Q: What surface does the binder cover on this target, a serine protease from Paenibacillaceae?
Target: MSYFIISQDERFVHAVEPDGISRAVPRELLTLERIGEMDDWVLQFPIKEQQRLQGGLFVDFIQHPVTLWSDRLKSLLVRCSKKLKFQPVVLTDLKRLRQEPYWLMAAPEVHCLSNESEFHKDGSLKRPVIDERMAGLQPMMKVGGIREDLFIVSLGVAESILRRDFIGVRLTRIEGIYEENGGIA
Starting binder: MNKKELKKIMKAFHNGPLDKKEYKKLFKKAIKIIKENGYDIDVKEDDADSWLDIYSELFEILEK

A: The binder's first and third helices lie across a patch running from the target's helical R79 and C80, past G156, S160 and R163, to a loop bearing L137 and P139. Every structure and binding verdict here comes from computation, not experiment.

Q: Binder L62, in the third helix, grazes target L137. Is L62F affinity-enhancing, affinity-reducing or affinity-neutral?

A: Affinity-neutral, by prediction. The ring packs against L137, but binder K7 loses its contact there, so gains and losses may cancel. The starting design remains the incumbent, the best so far.

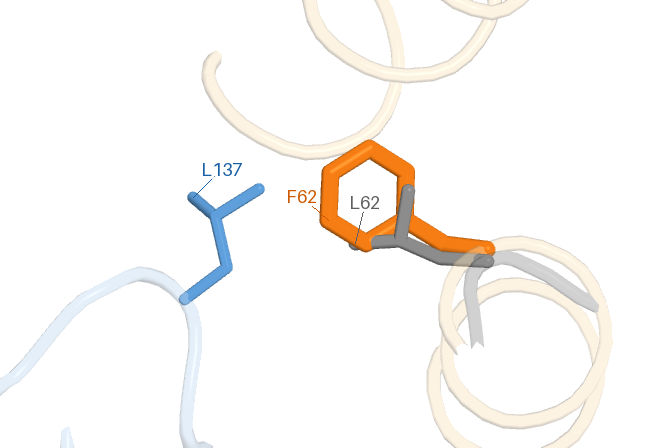
L62F beside target L137, with the old side chain gray, the new one orange and target residues blue. Throughout, dashed lines are the polar contacts of just the one model drawn; some don't hold up in repeat predictions, and the text doesn't count them.

Q: D49, early in that helix, hydrogen-bonds to target S160 and forms salt bridges with R163 and R164. Does D49G improve or spoil binding?

A: It is predicted to spoil it, and no reliable pose emerges. Glycine probably leaves those arginines without a negative partner.

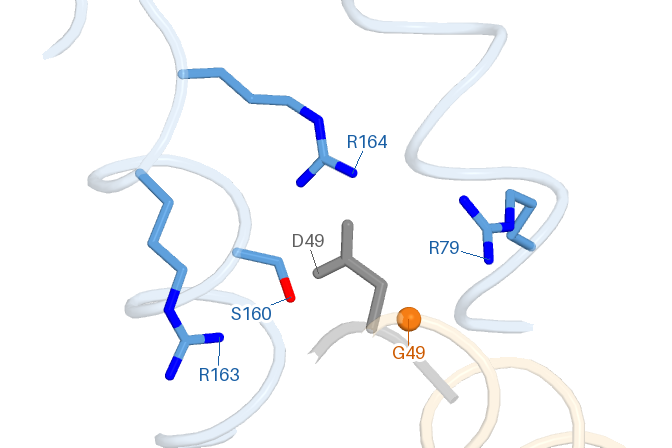
D49G with target R79, S160, R163 and R164.

Q: Loop residue A48 rests on target R163 and hydrogen-bonds to it through the backbone. True or false: A48V would favor binding.

A: False; predicted binding is about the same. Valine only brushes R163, while binder D49 gains a backbone hydrogen bond to target R79, perhaps compensating.

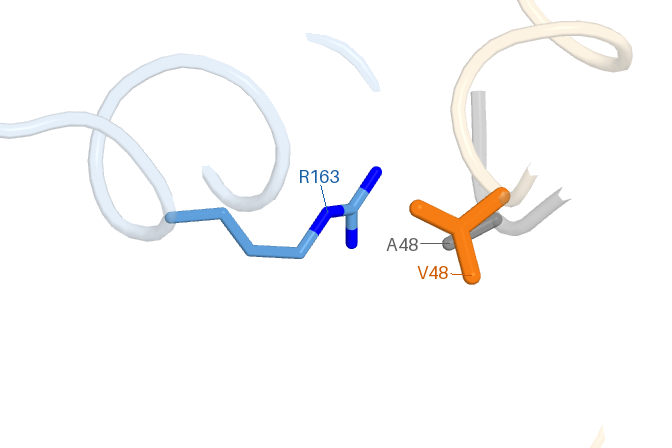
A48V with target R163.

Q: H14, in the first helix, contacts target M1, Y3 and S154 and hydrogen-bonds to the S2 backbone. Does H14L leave the target bound more firmly?

A: Yes, more firmly in the model, and this mutant becomes the incumbent. Leucine packs against target M1, L137, P139 and S154, and its backbone hydrogen-bonds to that of G156. This largely nonpolar patch probably suits leucine better than a polar ring.

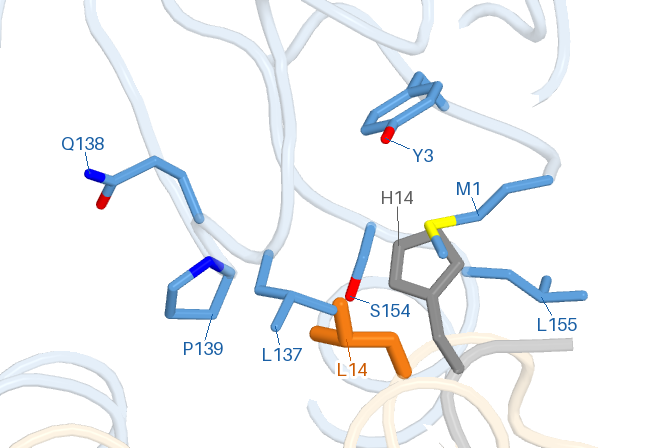
H14L with target M1, Y3, L137, Q138, P139, S154 and L155.

Q: In the incumbent, D49 holds target S160, R163 and R164, and its backbone bonds to R79. How would you categorise D49L?

A: Strongly affinity-reducing, as computed. Leucine keeps the backbone bond and lies against S160 and R164, but the salt bridges and the S160 hydrogen bond vanish. Packing apparently cannot replace the carboxylate.

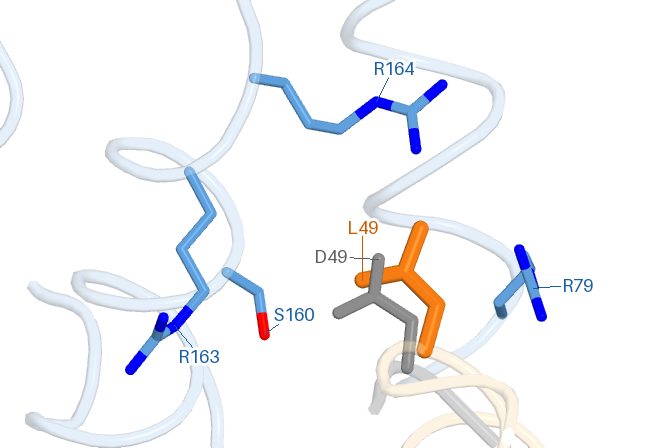
D49L with target R79, S160, R163 and R164.

Q: D53, one helical turn along, lies against target R79 and forms a salt bridge with it. Does D53I help or harm?

A: It does great harm to predicted binding, leaving no trustworthy pose. Isoleucine cannot pair with arginine's charge, which is the likely cost.

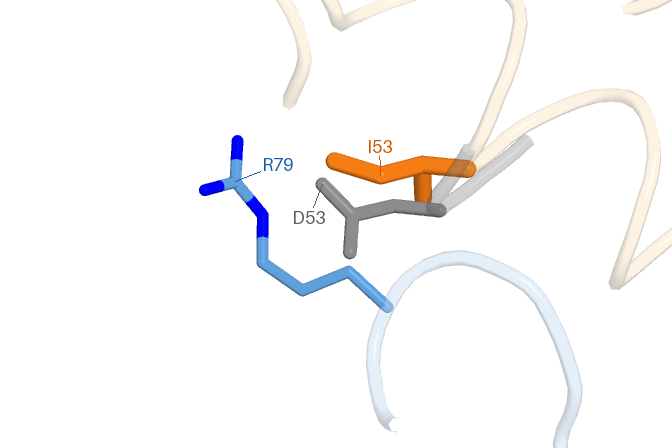
D53I with target R79.

Q: M10, in the first helix, packs against target L137. True or false: M10G would favor binding over the incumbent.

A: False; it is expected to disfavor binding heavily, and its placement is uncertain. Glycine removes nonpolar cover from L137 and may also loosen the helix.

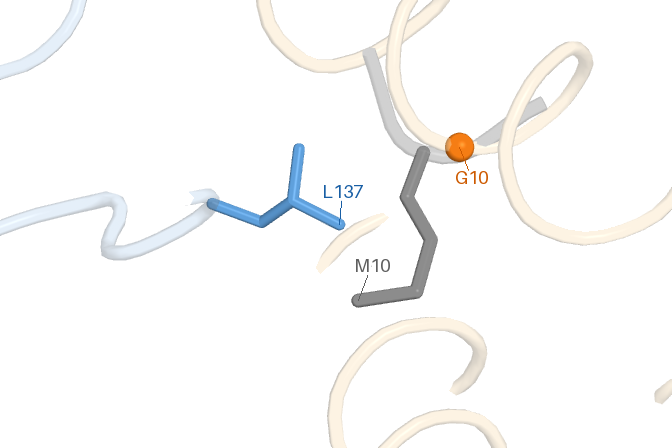
M10G with target L137.

Q: L14 sits among target M1, L137, P139 and S154, with its backbone bond to G156. Would L14T hold the target more firmly?

A: No, less firmly in the prediction. Of those contacts, threonine keeps only M1. It is shorter and branches next to the backbone, so it probably cannot fill leucine's space.

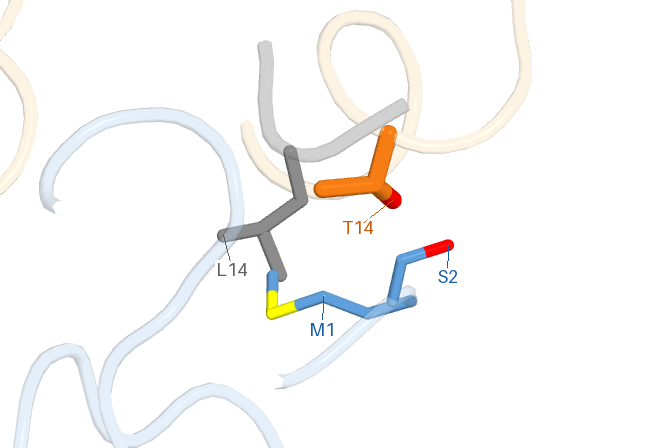
L14T with target M1 and S2, the old binder laid onto the new pose.

Q: Back to D53 and its salt bridge with target R79. Which category does D53E fall into?

A: Affinity-reducing, the model says. Glutamate keeps the bridge and the packing, but binder L52 loses target L76, and binder S56 loses its hydrogen bond to R79. The longer side chain may shift the helix, suggesting that length matters as well as charge.

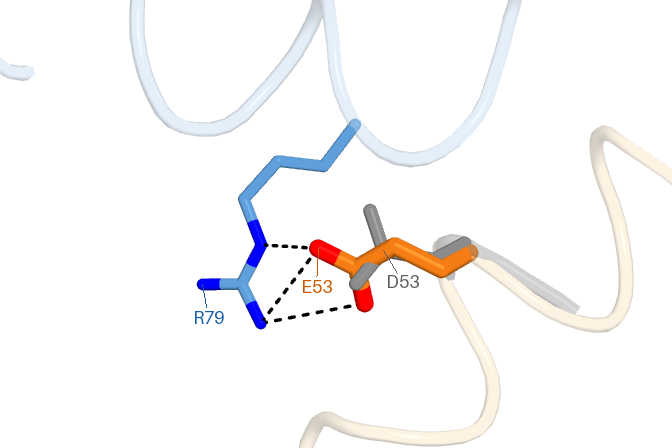
D53E with target R79.

Q: K11, in the first helix, lies against target M1 and L137. Does K11D tend to improve or spoil binding?

A: It tends to spoil modelled binding. Aspartate hardly reaches L137, and binder F59 also loses contact there. Lysine's long hydrocarbon stem probably offers packing that a short acid cannot.

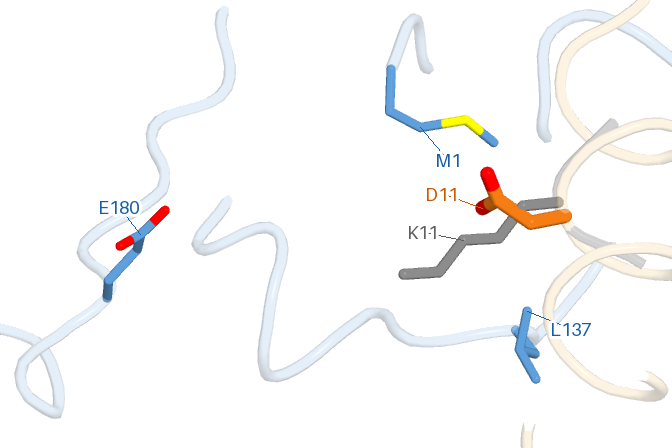
K11D with target M1, L137 and E180.

Q: True or false: D53P, replacing the aspartate paired with target R79, would favor binding.

A: False; predicted binding falls sharply. Proline scarcely meets R79, the salt bridge is gone, and binder S56 loses its bond to the R79 backbone. Besides lacking charge, proline probably distorts the helix.

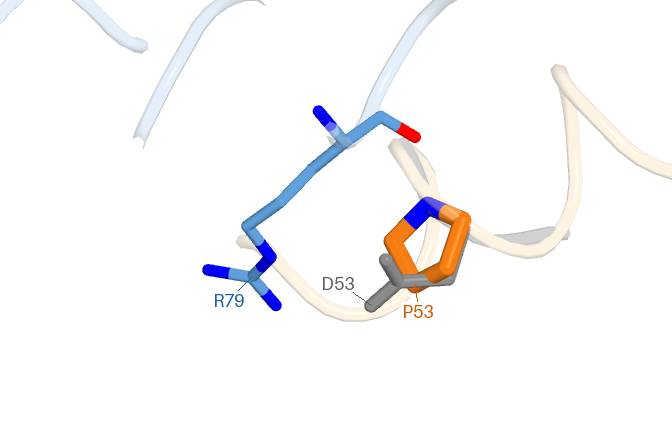
D53P with target R79.

Q: Does L14V, at the leucine touching target M1, L137, P139 and S154, give a firmer hold than the incumbent?

A: No, a far weaker one in the model. Like threonine, valine retains only M1. Being nonpolar seems insufficient without leucine's reach, though the contacts do not clearly explain why valine fares worse than threonine.

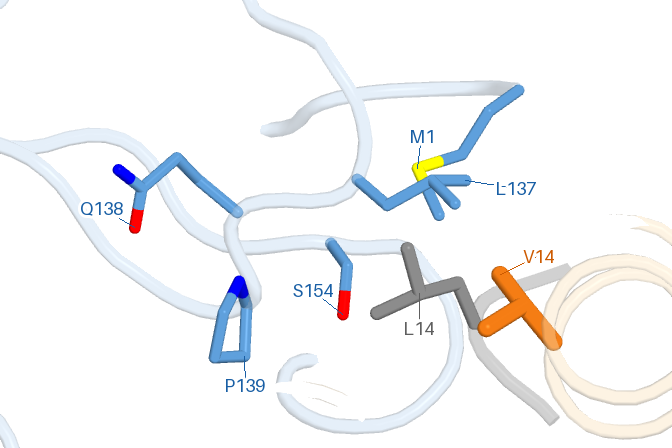
L14V with target M1, L137, Q138, P139 and S154.

Q: S56, midway along the third helix, hydrogen-bonds to the backbone of target R79. Categorise S56G.

A: Affinity-enhancing, by prediction, and it joins H14L in the incumbent. Glycine gives up the hydrogen bond and only skims R79 and C80, while binder L52 gains contact with target S160. Removing the side chain may let the helix settle better, but the contacts alone leave the gain unexplained.

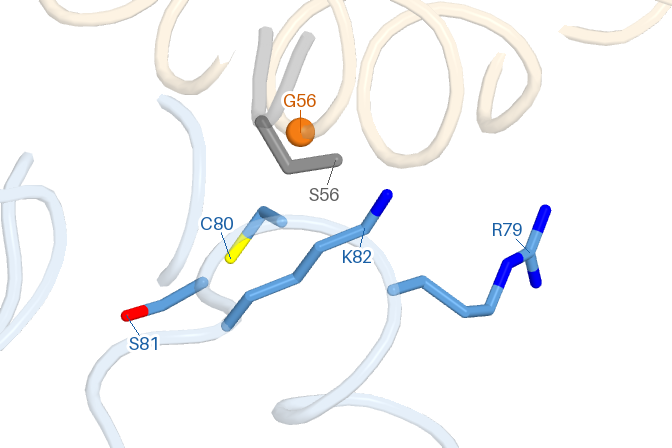
S56G with target R79, C80, S81 and K82.

Q: L6, in the first helix, makes no consistent contact with the target. Does L6K improve or spoil binding?

A: It is computed to spoil it severely, with no dependable pose. Interface contacts cannot account for that. Leucine may belong to the binder's own core, where a charge would upset the fold.

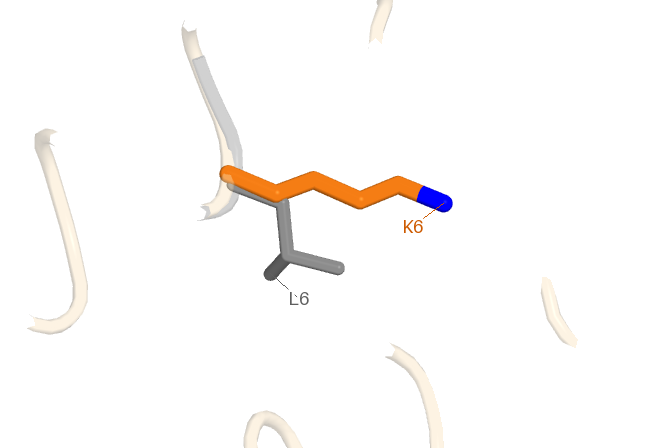
L6K, with no target residue close enough to be drawn.

Q: L62 lightly touches target L137. True or false: L62D would favor binding.

A: False; it would strongly disfavor predicted binding, and the pose is unreliable. Since phenylalanine is tolerated, this position probably needs a nonpolar side chain, whether for L137 or for the binder's own packing.

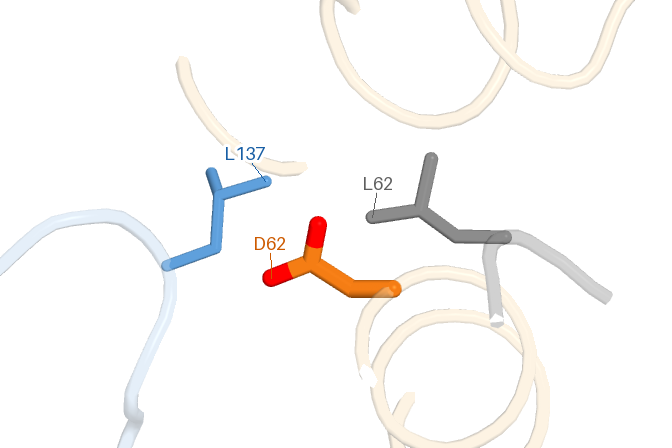
L62D with target L137, the mutant laid onto the earlier design's pose.

Q: P17, in the loop after the first helix, has no lasting target contact. Is the target held more firmly with P17K?

A: Yes, more firmly as modelled, so P17K is carried forward too. Lysine packs against target L155, and its backbone hydrogen-bonds to E159. Proline lacks a backbone NH, so freeing that group may matter more than adding a charge.

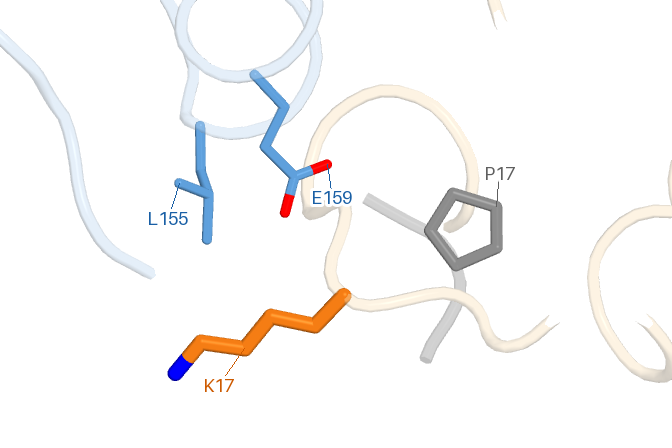
P17K with target L155 and E159, the old binder laid onto the new pose.

Q: F59, in the third helix, packs against target K83 and Q138. Is F59H enhancing, reducing or neutral?

A: Affinity-neutral in the prediction, so F59 stays. Histidine makes only glancing contact with K83, L137 and Q138, while binder L14 picks up Q138. This fairly polar spot seems to accept either ring.

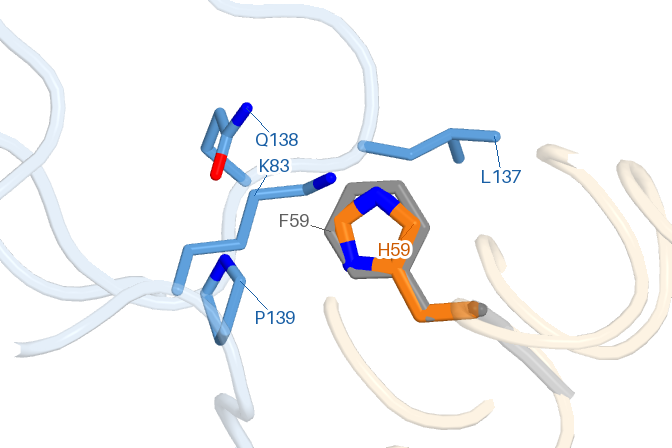
F59H with target K83, L137, Q138 and P139.

Q: Which design is best overall?

A: H14L+S56G+P17K, which is predicted to bind far better than the starting design, with a confidently modelled interface.
Final binder: MNKKELKKIMKAFLNGKLDKKEYKKLFKKAIKIIKENGYDIDVKEDDADSWLDIYGELFEILEK

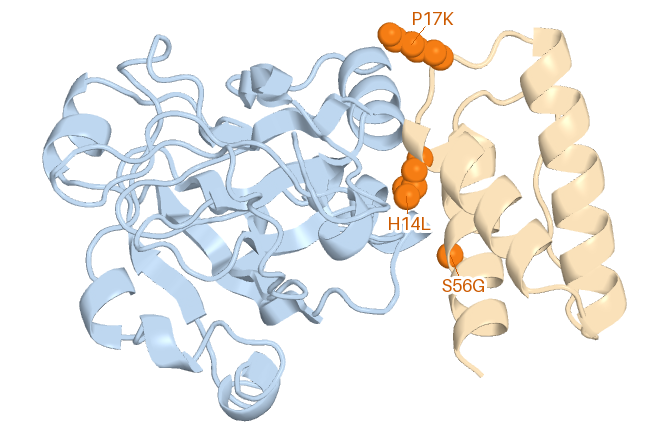
The whole final complex, target pale blue and binder pale orange, with side chains that differ from the start as orange spheres.

Q: What does this target want from a binder?

A: The predictions favor nonpolar packing around target L137 and P139, paired with acids facing the target's arginines. On the nonpolar side, that means leucine at binder position 14, supported by M10 and the long stem of K11. On the charged side, it means aspartate at 49 for target S160, R163 and R164, and aspartate at 53 for R79, where even glutamate falls short.

They also favor glycine over serine at binder position 56, and lysine over proline at 17, beside target L155 and E159. Binder W51, L52 and Y55 contact the target too, but no mutant tests them. Position 48 tolerates valine, 59 histidine and 62 phenylalanine, without predicted gain.

The changes to avoid, by these predictions, are removing either aspartate's charge, putting short branched side chains at 14, stripping the side chain from 10, shortening 11 to an acid, and placing charges at 6 or 62, which may support the binder's fold.